The target was the DUF1858 domain-containing protein from the Terrabacteria group.

Target sequence: MVTKDMLIADVLKLGNQEELAATLMGFGMHCLGCMLAHGETIEQAAQVHGLNPDEIVEALNKVIAK

Starting minibinder sequence: SKEKRRILEEIIREMRSEKYRNRLLKFARKSGYSEEDVIEEHKILIRVYKRILLGEDAEDLLKEIKEKFKNSKIADFTEEDVKLLRIVLKILQ

The two are predicted to dock like this:
Amino acid sequence: MVTKDMLIADVLKLGNQEELAATLMGFGMHCLGCMLAHGETIEQAAQVHGLNPDEIVEALNKVIAK
Amino acid sequence: SKEKRRILEEIIREMRSEKYRNRLLKFARKSGYSEEDVIEEHKILIRVYKRILLGEDAEDLLKEIKEKFKNSKIADFTEEDVKLLRIVLKILQ
């Protein structure tokens, strides 16, 4: 289960990596293959991009539940 | 496609921004990495996105990156990070 305080890189290991990456990129988080994925949480990246982290977490958990 | 090209341009613009650079330096200090090494590897990644934007083959670039980062001092640029970068580039192509 994804929570907003998890690192992006750790979240991407929890399920189908291609689908999880596509989900994040659909919200506008495009630079998943860079160093900040190891240093920022979903919440931190969402804040920088002006996004609602709860919506992102909900979408990610739906992908994982598949 | 035009949409994928636009997204690539936005990634490059974001990565080159002062705000992104400051977050990257904060990451380096918090993690104990050399700021110089982090910036150098960041520049290599920007160059990759630029070369894809210019039409270079993603798989050829990924092989080059894998070799360059084989002995990376910045932790987690491992086989899994190359795999994730490949997935991102595949989505953009």

All structures and binding changes here came from computational predictions, not measurements.

The first candidate changed the binder's Ile7 to Gln, Leu45 to His, Tyr49 to Leu and Ile91 to Ala. Its predicted affinity sank far below that of the parent sequence, meaning the best design so far. No reliable complex emerged. Ile7 had rested on target His30, and Ile91 on target Ala21, Ala22 and Met25, so lost nonpolar contact may have contributed.

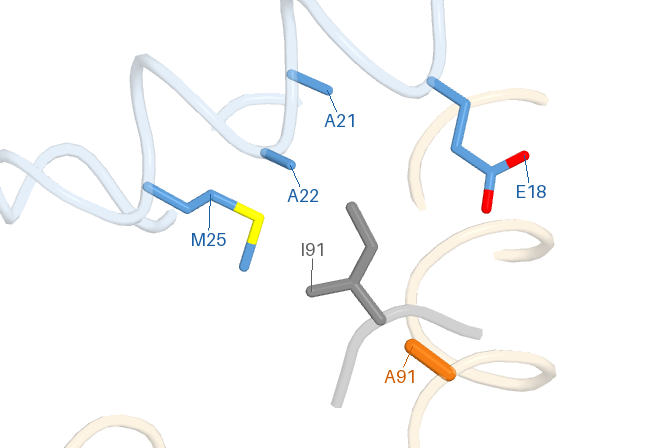
Ile91 to Ala beside target Ala21, Ala22 and Met25, with the old side chain gray, the new one orange and target residues blue. These views use one predicted model apiece and draw its polar contacts as dashes; the description keeps to bonds found in a majority of the models.

With Glu41 to Asp, Leu45 to His, Leu84 to Tyr and Val88 to Ile, predicted binding stayed about level. In binder helix 3, Asp41 kept little contact with target Met35, while His45 hydrogen-bonded to the target's Gly33 backbone. In helix 5, Tyr84 left target Leu32 but hydrogen-bonded to target Gln17, and Ile88 preserved valine's contacts. Gains and losses may have cancelled, and the parent sequence was retained.

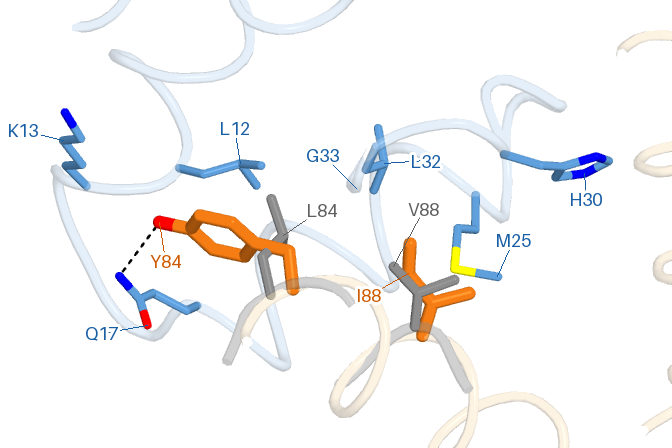
Leu84 to Tyr and Val88 to Ile near target Leu12, Gln17, Met25 and Leu32.

With Glu14 to Tyr, Leu24 to Met, Leu84 to Met and Leu85 to Ser, the binder was expected to hold the target far less avidly. It could not be placed with confidence. The replacements disturbed Glu14's hydrogen bond to target His49 and the packing of Leu24 and Leu84 all at once, so no single cause stood out.

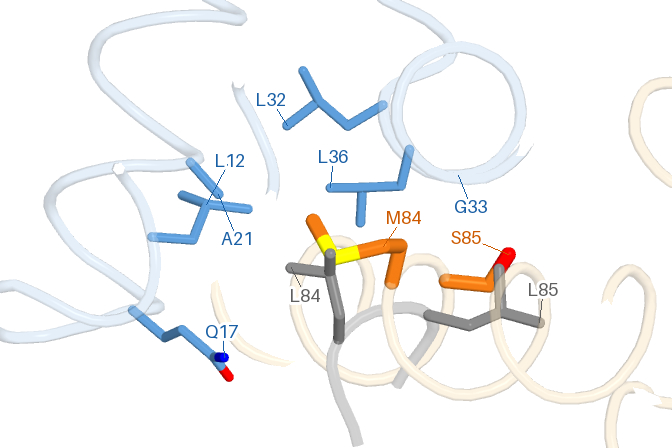
Leu84 to Met and Leu85 to Ser near target Leu12, Gln17, Leu32 and Gly33.

The next candidate combined Ile11 to Asn, Glu14 to Tyr, Tyr20 to Phe and Arg23 to Ile. Its computed affinity fell far below the parent's, with no dependable bound structure. Asparagine was probably a poor substitute for Ile11 against target His30 and Cys31, and isoleucine could not reproduce Arg23's salt bridge to target Glu40.

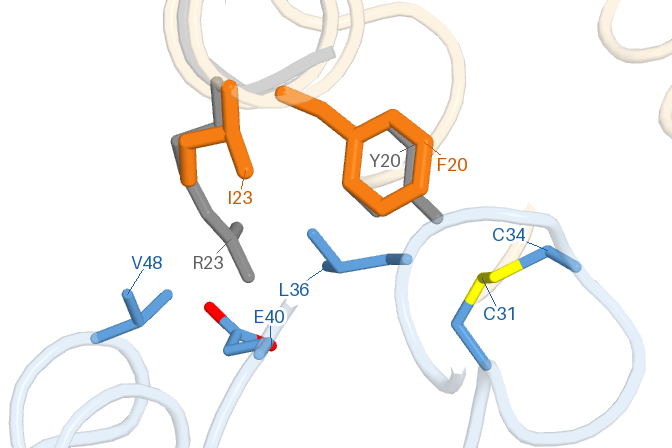
Arg23 to Ile and Tyr20 to Phe near target Leu36, Glu40 and Val48.

After Lys2 to Asn, Leu45 to Asn, Asp81 to Thr and Lys83 to Gln, modelled binding went up. Asn45 exchanged packing on target Cys34 for a hydrogen bond to the target's Gly33 backbone. Thr81, in helix 5, gave up aspartate's hydrogen bond to target His38 and settled against target Cys34, perhaps helped by its methyl group. Asn2 and Gln83 made no lasting target contact. The contributions could not be separated, and all four replacements entered the parent sequence.

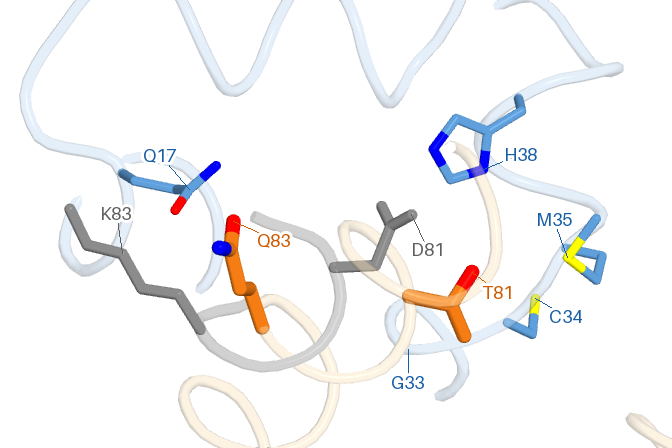
Asp81 to Thr and Lys83 to Gln near target Gln17, Cys34 and His38.

With Leu92 to Ile, the binder was predicted to bind much as before. Leucine had lain against target Met25, whereas isoleucine only grazed it, suggesting that this contact near the binder's end mattered little. The replacement was not kept.

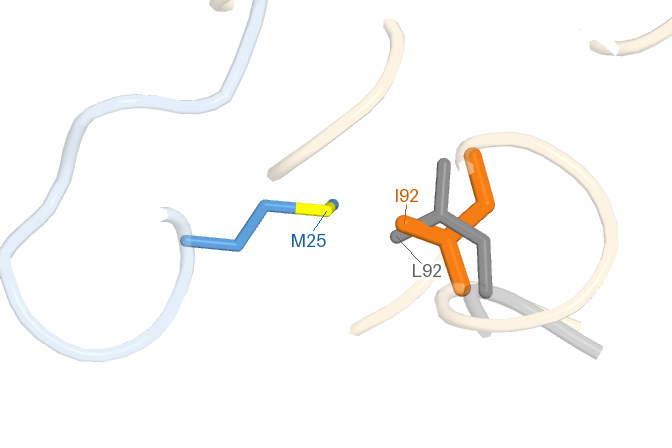
Leu92 to Ile beside target Met25.

A candidate carrying Met15 to Arg, Leu24 to Lys, Glu80 to Asp and Ile91 to Asn dropped far below the parent sequence in predicted affinity. Its placement was uncertain. Met15 had covered target Cys31, Leu24 target Leu36, and Ile91 the target helix around Ala21. Burying charged or polar groups on these largely nonpolar surfaces would probably be costly.

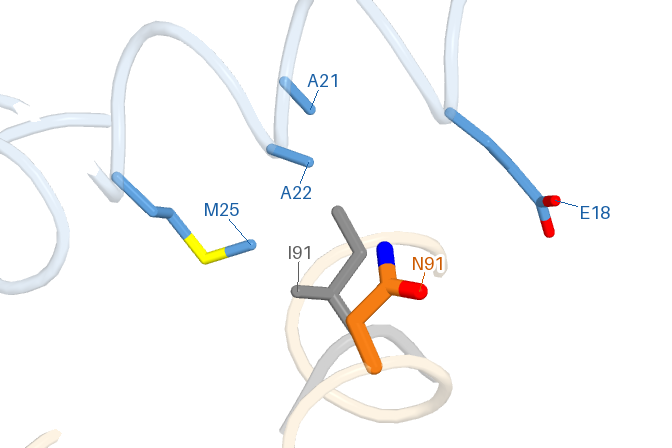
Ile91 to Asn beside target Glu18, Ala21, Ala22 and Met25.

When Glu10 was changed to Pro, computed binding went down sharply. Glu10 had only brushed target His30, but its neighbors suffered: Ile7 lost target His30, and Ile11 lost target Cys31. Proline lacks the backbone hydrogen-bond donor a helix relies on, so it probably distorted helix 1.

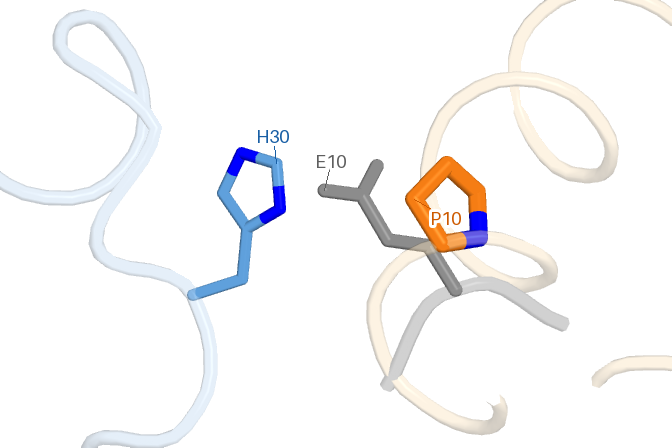
Glu10 to Pro near target His30.

With Lys19 to Glu, Leu24 to Met, Phe27 to Met and Glu41 to Asp, the binder was expected to bind far less avidly. In helix 2, Phe27 had spanned target Met35, His38 and Gly39, while Met27 met target Ala37 instead. Binder positions 24 and 41 lost target Leu36 and Met35, respectively. The grip on this target helix apparently loosened at several points together.

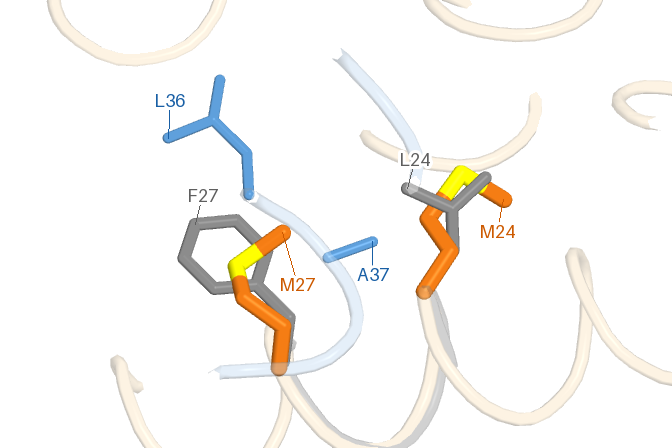
Phe27 to Met and Leu24 to Met near target Leu36 and Ala37.

The Arg23 to Gln candidate's predicted affinity sank below that of the parent sequence. From helix 2, arginine had lain along target Leu36 and Val48 and paired with target Glu40. The shorter, neutral glutamine hydrogen-bonded to target His38 instead, and the binder shifted, taking Tyr20 and Leu24 off target Leu36. Arginine's reach and charge probably held this helix in position.

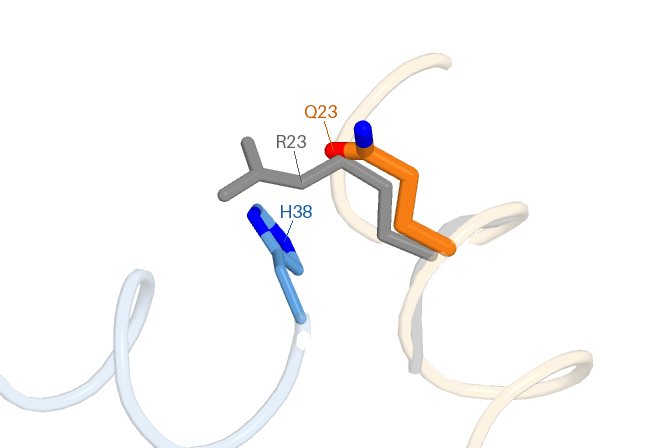
Arg23 to Gln beside target His38.

With Glu14 to Tyr, Phe27 to Glu, Glu80 to Ala and Thr81 to Gln, modelled binding fell steeply. There was no trustworthy complex to inspect. Plausible costs included putting a charge where Phe27's ring had packed and removing Glu80's salt bridge to target Lys13.

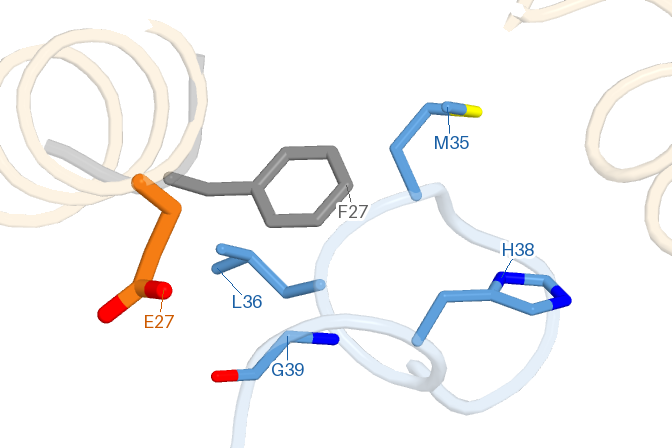
Phe27 to Glu near target Met35, Leu36, His38 and Gly39.

With Glu80 to Asp alone, the binder was predicted to hold the target about as well as before. The shorter acid in helix 5 kept the salt bridge to target Lys13 but lost its hydrogen bond and packing with target His38, which therefore seemed dispensable. The parent sequence kept Glu80.

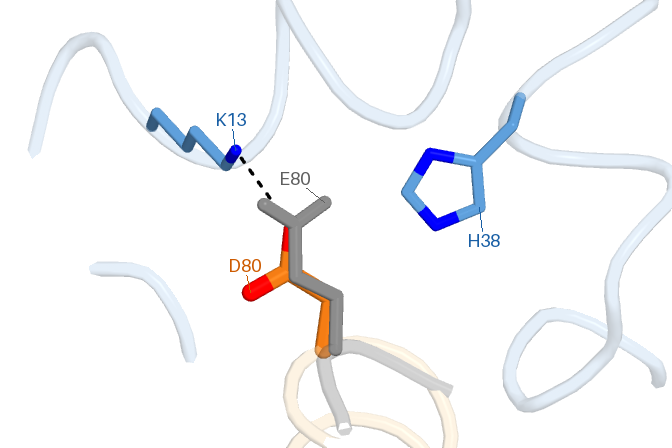
Glu80 to Asp with target Lys13 and His38.

Another candidate joined Ile11 to Val, Tyr20 to Ala, Glu41 to Lys and Ile91 to Val. Its computed affinity lay far below the parent's. Val11 preserved the old contacts, but Ala20 lost tyrosine's hold on target Cys31, Cys34 and Leu36. Lys41 left target Met35, and Val91 no longer reached target Glu18 or Ala21. The accumulated loss of packing was a likely cause.

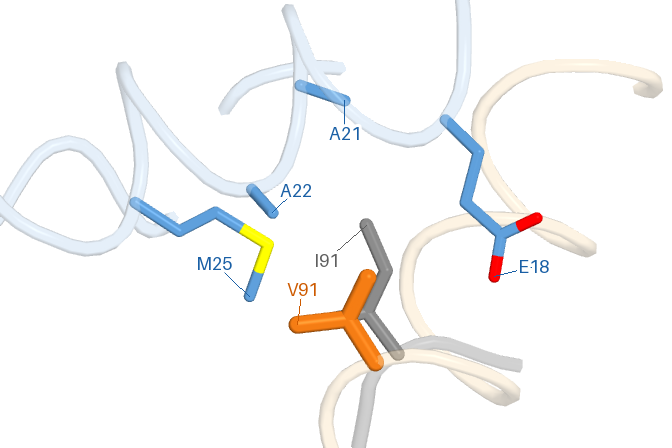
Ile91 to Val beside target Glu18, Ala21, Ala22 and Met25.

After Glu18 to Pro, Lys19 to Leu, Phe77 to Met and Thr81 to Asp in the binder, predicted binding went far down. Met77 lost phenylalanine's contacts with target Met35 and His38, Asp81 left target Cys34, and the binder moved. Binder positions 18 and 19 had no steady target contact before or after, although proline could have acted through the backbone.

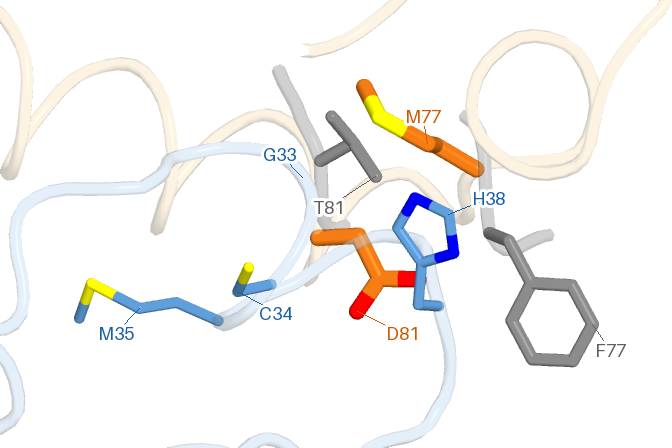
Thr81 to Asp and Phe77 to Met near target Cys34, Met35 and His38.

With Phe77 to Val, the binder was expected to bind far more avidly. Valine, in helix 5, still touched target Met35 and His38, and the gains appeared elsewhere. Phe27 reached target Leu36, Tyr49 hydrogen-bonded to the target's Gly33 backbone, and Leu85 closed onto the same glycine. A compact, branched side chain may have let the surrounding helices seat more closely. Val77 joined the parent sequence.

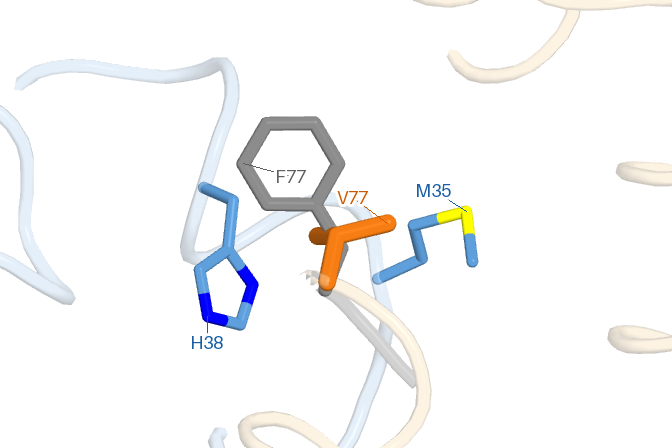
Phe77 to Val beside target Met35 and His38.

The candidate with Ile7 to Gln, Tyr20 to Phe, Phe27 to Ile and Glu80 to Asn fell far below this new parent in modelled affinity. Gln7 scarcely reached target His30, Ile27 lost target Met35 and His38, and neutral Asn80 lacked the salt bridge to target Lys13. Phe20 added contacts with target Cys31 and Cys34, apparently too little to compensate.

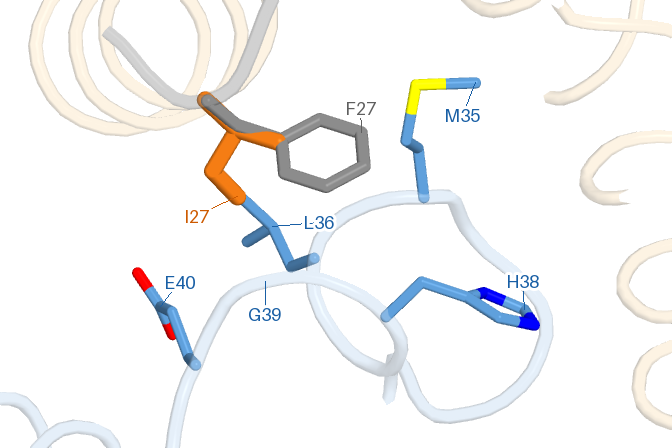
Phe27 to Ile near target Met35, Leu36, His38 and Gly39.

With Thr81 to Asp alone, restoring the starting residue, predicted binding dropped sharply. Aspartate lost threonine's packing on target Cys34 and only skimmed target Leu36, while binder Ile11 and Met15 came off target Cys31. A charge probably suited this cysteine-bearing loop poorly, which suggested that Thr81 had contributed to the earlier gain from four replacements.

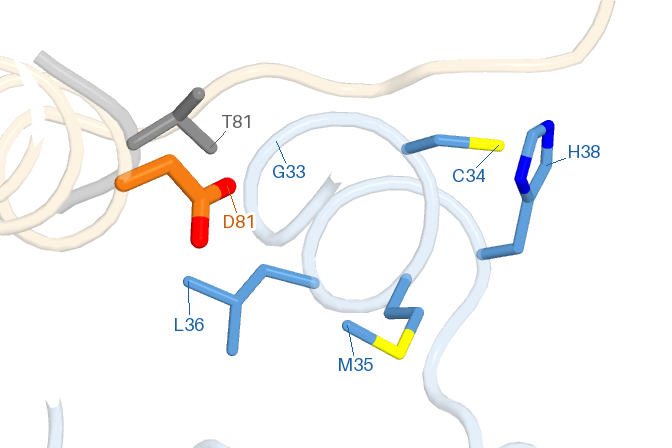
Thr81 to Asp near target Cys34, Leu36 and His38.

With Lys90 to Leu, the binder was computed to bind about as avidly as before. Leucine, in helix 5, still leaned on target Glu18 but could not form lysine's salt bridge with it, so that charge pair seemed to add little. The replacement was not carried forward.

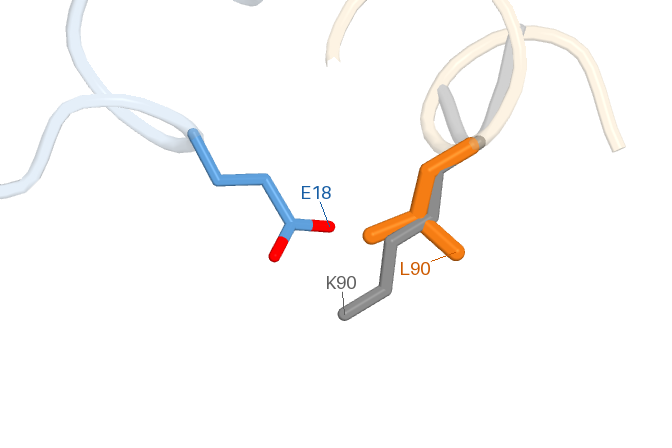
Lys90 to Leu beside target Glu18.

The best design overall carried Lys2 to Asn, Leu45 to Asn, Phe77 to Val, Asp81 to Thr and Lys83 to Gln. Its predicted binding was far better than the starting design's, and its interface was modelled with confidence.

Final sequence: SNEKRRILEEIIREMRSEKYRNRLLKFARKSGYSEEDVIEEHKINIRVYKRILLGEDAEDLLKEIKEKFKNSKIADVTEETVQLLRIVLKILQ

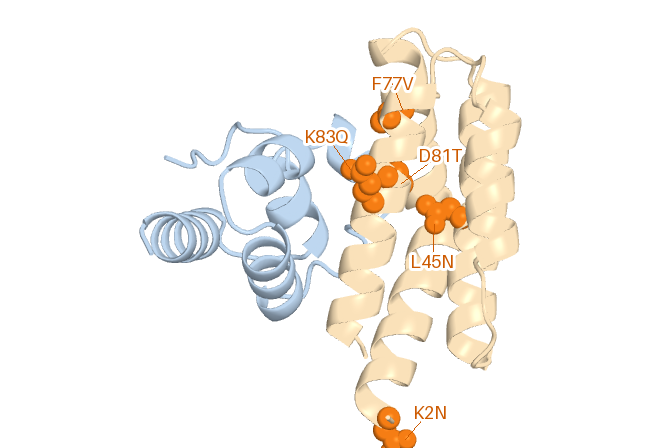
The final complex, with the target pale blue, the binder pale orange and side chains that differ from the start as orange spheres.

The predictions favored a binder that fitted closely around the target's loop from His30 to Cys34 and the helix after it. Single replacements gave the firmest guidance: compact, nonpolar Val77 against target Met35 and His38, small, uncharged Thr81 against target Cys34, and long, positive Arg23 reaching target Glu40. The favored design also offered the target's Gly33 backbone hydrogen bonds from Asn45 and Tyr49.

Combined replacements argued, less directly, for keeping nonpolar or aromatic side chains at binder positions 7, 11, 15, 20, 24, 27 and 91, and an acid at position 80 facing target Lys13. Binder positions 90 and 92 tolerated the replacements tried. The predictions disfavored proline within helix 1, aspartate at position 81, glutamine at position 23, and combinations that shrank the main nonpolar side chains or made them polar.